The target was a helix-turn-helix DNA binding domain protein.

Target sequence: MGNMQEERERVGATLRTIRELRGYKPDEFASTIGISRPYLANIEAGRKPLTDVLLARAAKALEVAQIAIRRPVEIDEVAS

Starting antibody Fv, numbered sequentially along each chain: VH: QVQLQESGPGLVKPSETLSLTCTVSGFSVSYYPLHWVRQAPGKGLEWLGVITPIGLPGYNTPFTSRLTISVDTSKNQFSLKLSSVTAADTAVYYCARGLGFALAHWGQGTLVTVSS VL: EIVLTQSPDFQSVTPKEKVTITCRASQSVDDDLHWYQQKPDQSPKLLIKHASTLISGIPSRFSGSGSGTDFTLTINSLEAEDAATYYCQQSESLPLTFGQGTKLEIK

All structures and binding effects here were model predictions, and experiments might show something different.

## Heavy-chain P53→Y and G100→K

Relative to the starting design, the first parent, heavy-chain P53→Y and G100→K made the predicted interaction far weaker. P53 had rested against target T14, while G100 had only grazed target E9 and A13. The candidate could not be placed reliably on the target. Crowding by the larger side chains was plausible, but neither mutation could be blamed individually.

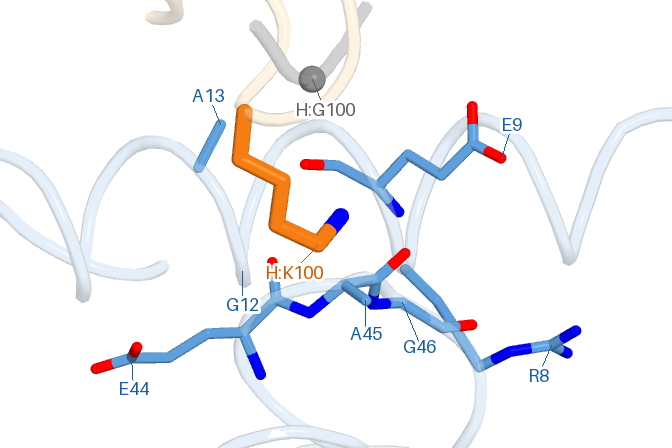
Heavy-chain G100→K laid onto the parent's pose, with the old residue gray, the new one orange, and target residues, including E9, A13 and E44, blue. These views use one predicted model apiece and draw its polar contacts as dashes; the text follows the consensus of the predictions, so the two can differ.

## Heavy-chain P57→A

The heavy-chain P57→A mutation helped predicted binding. Both proline and alanine at this CDR-H2 position only brushed target L21, so the contacts did not explain the gain. Removing proline's backbone constraint may have let the loop settle more comfortably. This candidate became the parent.

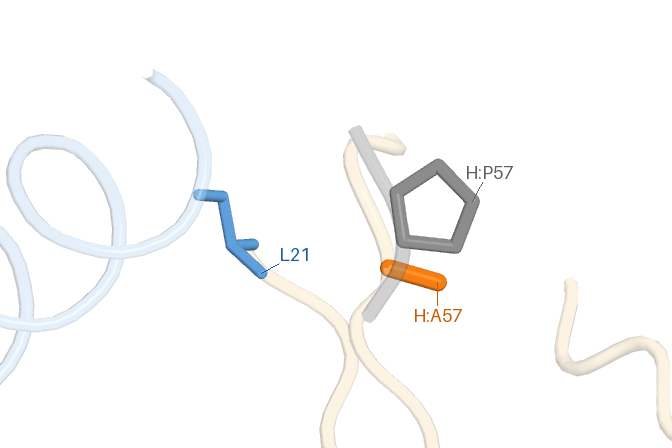
Heavy-chain P57→A beside target L21.

## Heavy-chain G58→R

With heavy-chain G58→R, the antibody was predicted to bind far less tightly than the parent. The CDR-H2 glycine had made slight contact with target L21, and the arginine candidate had no dependable binding orientation. A long, charged side chain may have been hard to accommodate beside that leucine. The parent was kept.

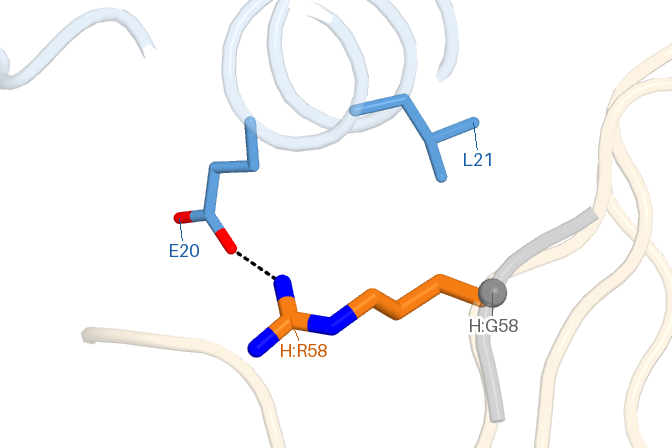
Heavy-chain G58→R with target E20 and L21.

## Heavy-chain Y31→Q

When heavy-chain Y31→Q was assessed, the candidate performed like the parent in the predictions. The CDR-H1 tyrosine had lain against target R10 and R71 and hydrogen-bonded to the backbone of target E74. Glutamine gave up those contacts but preserved a backbone hydrogen bond to target R10. The ring apparently contributed less than its contacts suggested, although it stayed in the parent.

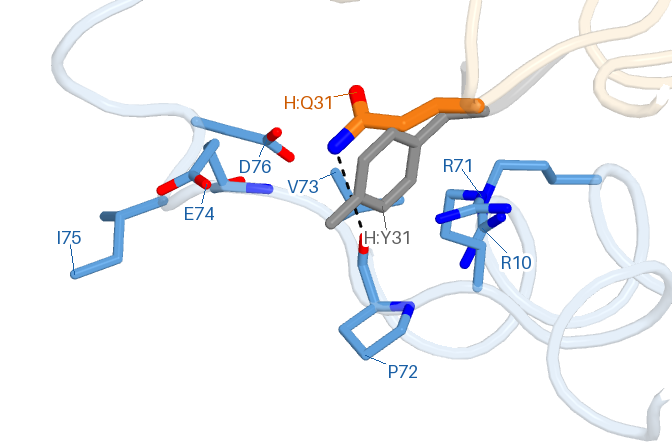
Heavy-chain Y31→Q with target R10 and the stretch from R71 to D76.

## Light-chain E92→N

With the parent as the baseline, light-chain E92→N left predicted affinity about level. Either residue at this CDR-L3 position made a backbone hydrogen bond to target R16, a kind of contact that can survive a change of side chain. Heavy-chain L56 also gained contact with target I18, without evident benefit. The mutation was not retained.

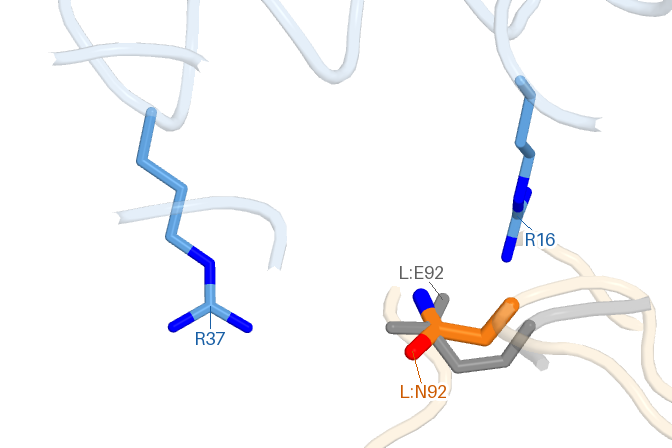
Light-chain E92→N with target R16 and R37.

## Heavy-chain V50→Y

Compared with the parent, heavy-chain V50→Y made the modelled interaction much weaker. This CDR-H2 valine had sat against target T17, whereas the tyrosine candidate yielded no trustworthy complex. A space suited to a small branched side chain probably could not hold an aromatic ring. Valine stayed.

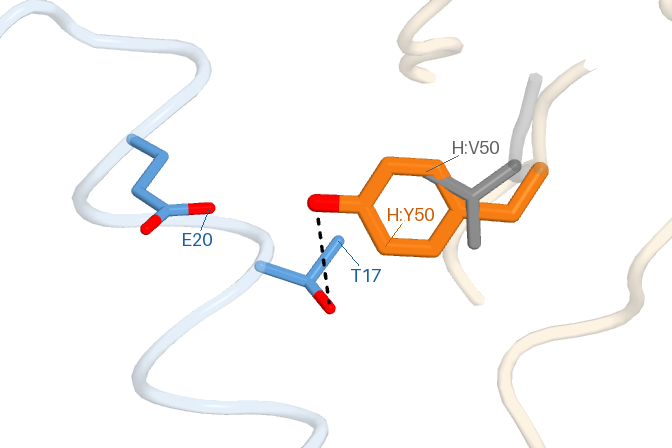
Heavy-chain V50→Y with target T17 and E20.

## Heavy-chain P33→H

The heavy-chain P33→H mutation hurt predicted binding. Histidine kept the CDR-H1 proline's contact with target T14, added a hydrogen bond to it and reached target A13. Elsewhere, heavy-chain L56 gained target I18, but heavy-chain S30 and V50 lost their packing against target R71 and T17, respectively. The larger ring may have made its new contacts at the expense of the surrounding fit, and it was dropped.

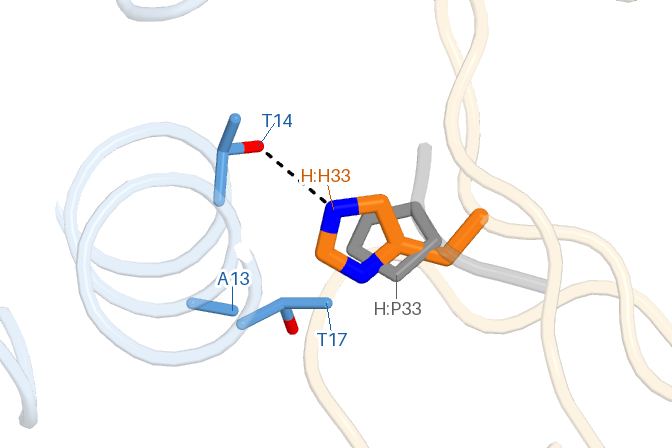
Heavy-chain P33→H with target A13, T14 and T17.

## Heavy-chain I54→L and G58→T

With heavy-chain I54→L and G58→T, the antibody was expected to bind less tightly than the parent. Leucine kept isoleucine's contact with target A68 and added I67. Threonine hydrogen-bonded to the backbone of target T17, where glycine had merely skimmed target L21.

Heavy-chain Y32, T52 and L56 gained contacts with target E6, T14 and I18, respectively, while heavy-chain S30 lost its packing against target R71. This richer network did not explain the decline. Strain in CDR-H2 was one possibility, but the two mutations' effects could not be separated, and neither was kept.

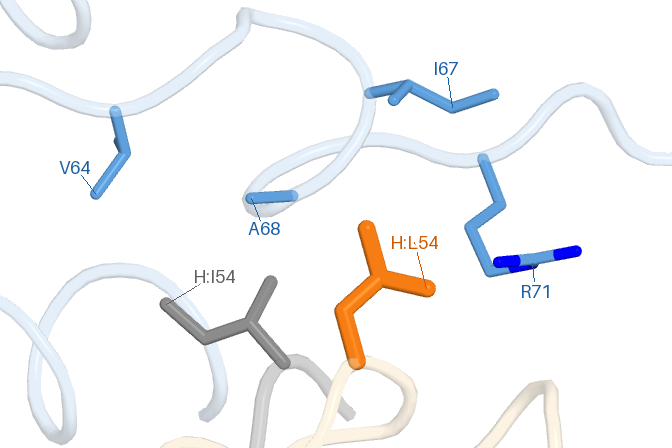
Heavy-chain I54→L with target V64, I67, A68 and R71.

## Heavy-chain L99→E and light-chain L94→M

Against the parent baseline, heavy-chain L99→E and light-chain L94→M raised predicted affinity greatly. In CDR-H3, leucine's packing against target E6 gave way to a glancing contact between glutamate and target E9. In CDR-L3, methionine preserved leucine's packing and backbone hydrogen bond with target E20 and also reached target T17 and L21. Heavy-chain S30 lost a backbone hydrogen bond to target R71.

Flexible, nonpolar methionine may have followed the helix surface more closely, but the gain belonged to the pair. Both mutations entered the parent.

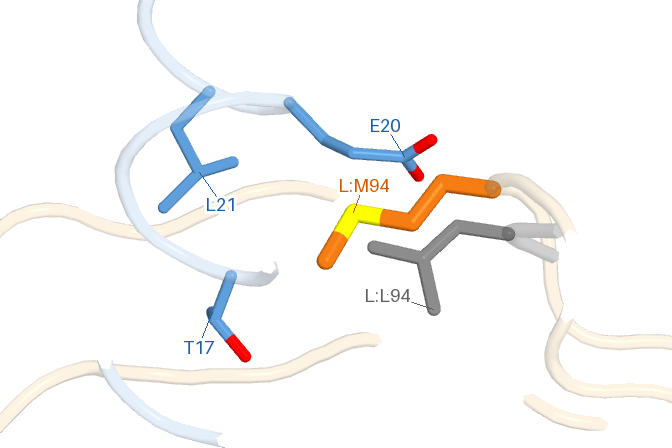
Light-chain L94→M with target T17, E20 and L21.

## Heavy-chain F27→L

Relative to the new parent, heavy-chain F27→L made the computed interaction far weaker. Neither residue touched the target consistently. However, heavy-chain Y31 lost its hydrogen bond to the backbone of target P72, and light-chain D31 lost its salt bridge with target R47. Phenylalanine may have supported the shape of CDR-H1 from behind, and thereby the seating of the whole antibody. It was retained.

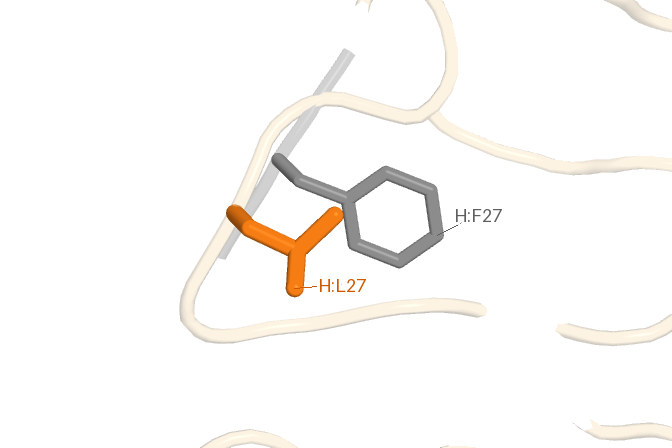
Heavy-chain F27→L, with no target residue near enough to draw.

## Heavy-chain F101→L

The heavy-chain F101→L mutation improved predicted binding. In CDR-H3, leucine maintained phenylalanine's contacts with target A13 and R16 while exchanging target E44 for A45. Light-chain H50 also came to rest against target A45. The smaller hydrophobic side chain may have allowed a closer approach to this alanine-lined surface. This candidate became the parent.

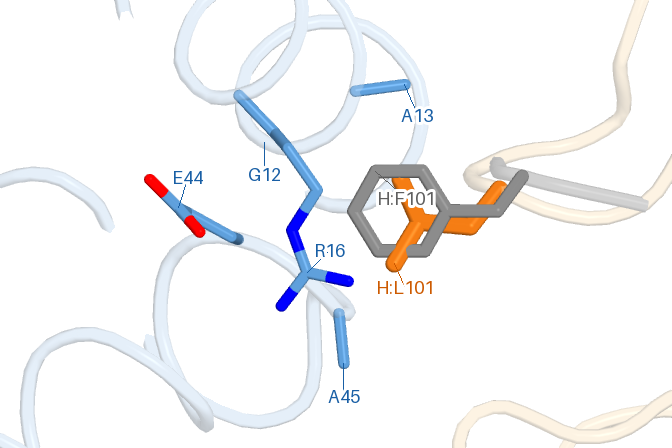
Heavy-chain F101→L with target A13, R16, E44 and A45.

## Heavy-chain P33→V

With heavy-chain P33→V, the antibody was predicted to bind about as tightly as the parent. Valine met target T14 and T17, as proline had. Heavy-chain Y31 gained a backbone hydrogen bond to target R10, while heavy-chain E99 came near the like charge of target E6. Taken with the histidine result, this suggested that the position suited compact side chains. Proline remained.

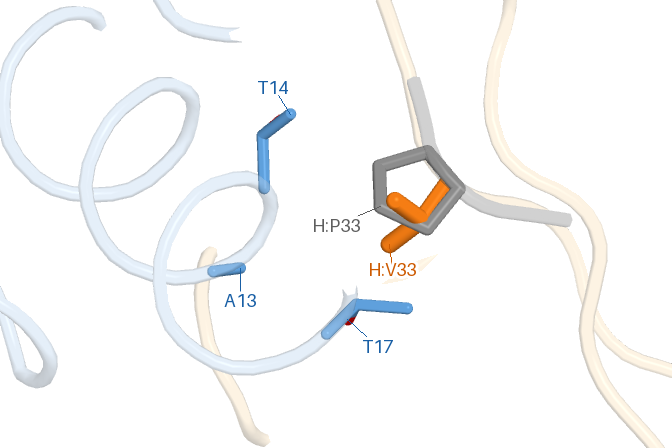
Heavy-chain P33→V with target A13, T14 and T17.

## Heavy-chain E99→S

On assessment of heavy-chain E99→S, the candidate roughly matched the parent's predicted binding. Serine, like glutamate, made only marginal contact with target E9. The negative charge therefore seemed unnecessary, though this did not reveal whether removing the original leucine had helped. The parent kept glutamate.

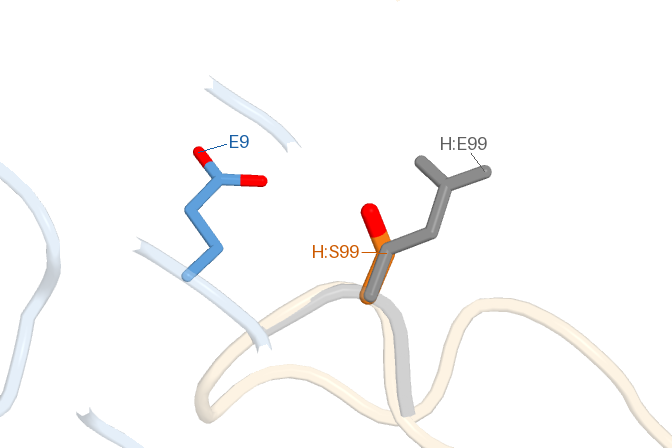
Heavy-chain E99→S beside target E9.

## Light-chain S93→E

Light-chain S93→E kept computed affinity near the parent's baseline. Both residues at this CDR-L3 position scarcely reached target E20, perhaps leaving the added charge too exposed to solvent to cause much repulsion. The mutation was not carried forward.

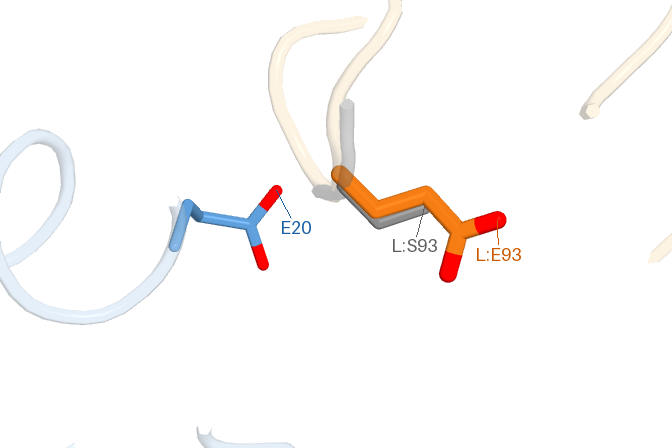
Light-chain S93→E beside target E20.

## Light-chain D30→W

Relative to the parent, light-chain D30→W made the predicted interaction neither clearly stronger nor weaker. The CDR-L1 aspartate's salt bridge with target R37 was replaced by tryptophan lying against the same arginine. Heavy-chain L101 gained contact with target E44, while heavy-chain I54 lost target V64. These exchanges may have roughly cancelled, and the parent was unchanged.

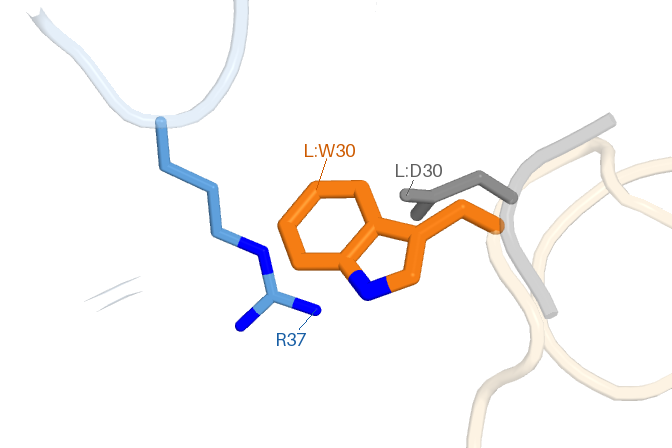
Light-chain D30→W beside target R37.

## The resulting design

The best design carried heavy-chain P57→A, L99→E and F101→L with light-chain L94→M. It was predicted to bind far better than the start, and its interface was modelled with confidence.

Final sequence: VH: QVQLQESGPGLVKPSETLSLTCTVSGFSVSYYPLHWVRQAPGKGLEWLGVITPIGLAGYNTPFTSRLTISVDTSKNQFSLKLSSVTAADTAVYYCARGEGLALAHWGQGTLVTVSS VL: EIVLTQSPDFQSVTPKEKVTITCRASQSVDDDLHWYQQKPDQSPKLLIKHASTLISGIPSRFSGSGSGTDFTLTINSLEAEDAATYYCQQSESMPLTFGQGTKLEIK

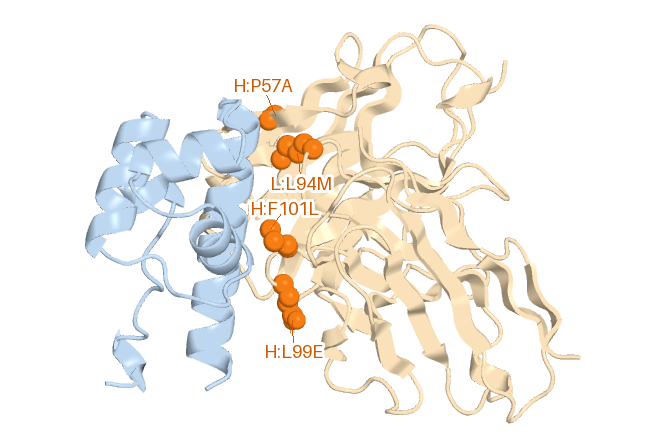
The whole final complex, with the target pale blue, the antibody pale orange, and side chains that differ from the start as orange spheres.

## What the predictions favored

The predictions favored modestly sized, mostly nonpolar side chains along the target helix from A13 to L21. That meant leucine at heavy-chain 101, proline or valine at heavy-chain 33, and valine at heavy-chain 50. Methionine at light-chain 94 fitted this pattern, although it was tested only in a pair.

Around that center, light-chain D30, D31, D32 and E92 paired with target arginines R16, R37 and R47, and light-chain K49 paired with target E9. Not every contact needed its original side chain: light-chain 30 and 92 and heavy-chain 31 each tolerated a replacement, as did the peripheral heavy-chain 99 and light-chain 93.

Residues with little direct contact also mattered, with alanine preferred to proline at heavy-chain 57 and phenylalanine to leucine at heavy-chain 27. The predictions disfavored bulky replacements at heavy-chain 33, 50 and 58, along with the heavy-chain pairs P53→Y with G100→K and I54→L with G58→T. Overall, they appeared to reward an uncrowded fit against the helix more than added contacts alone.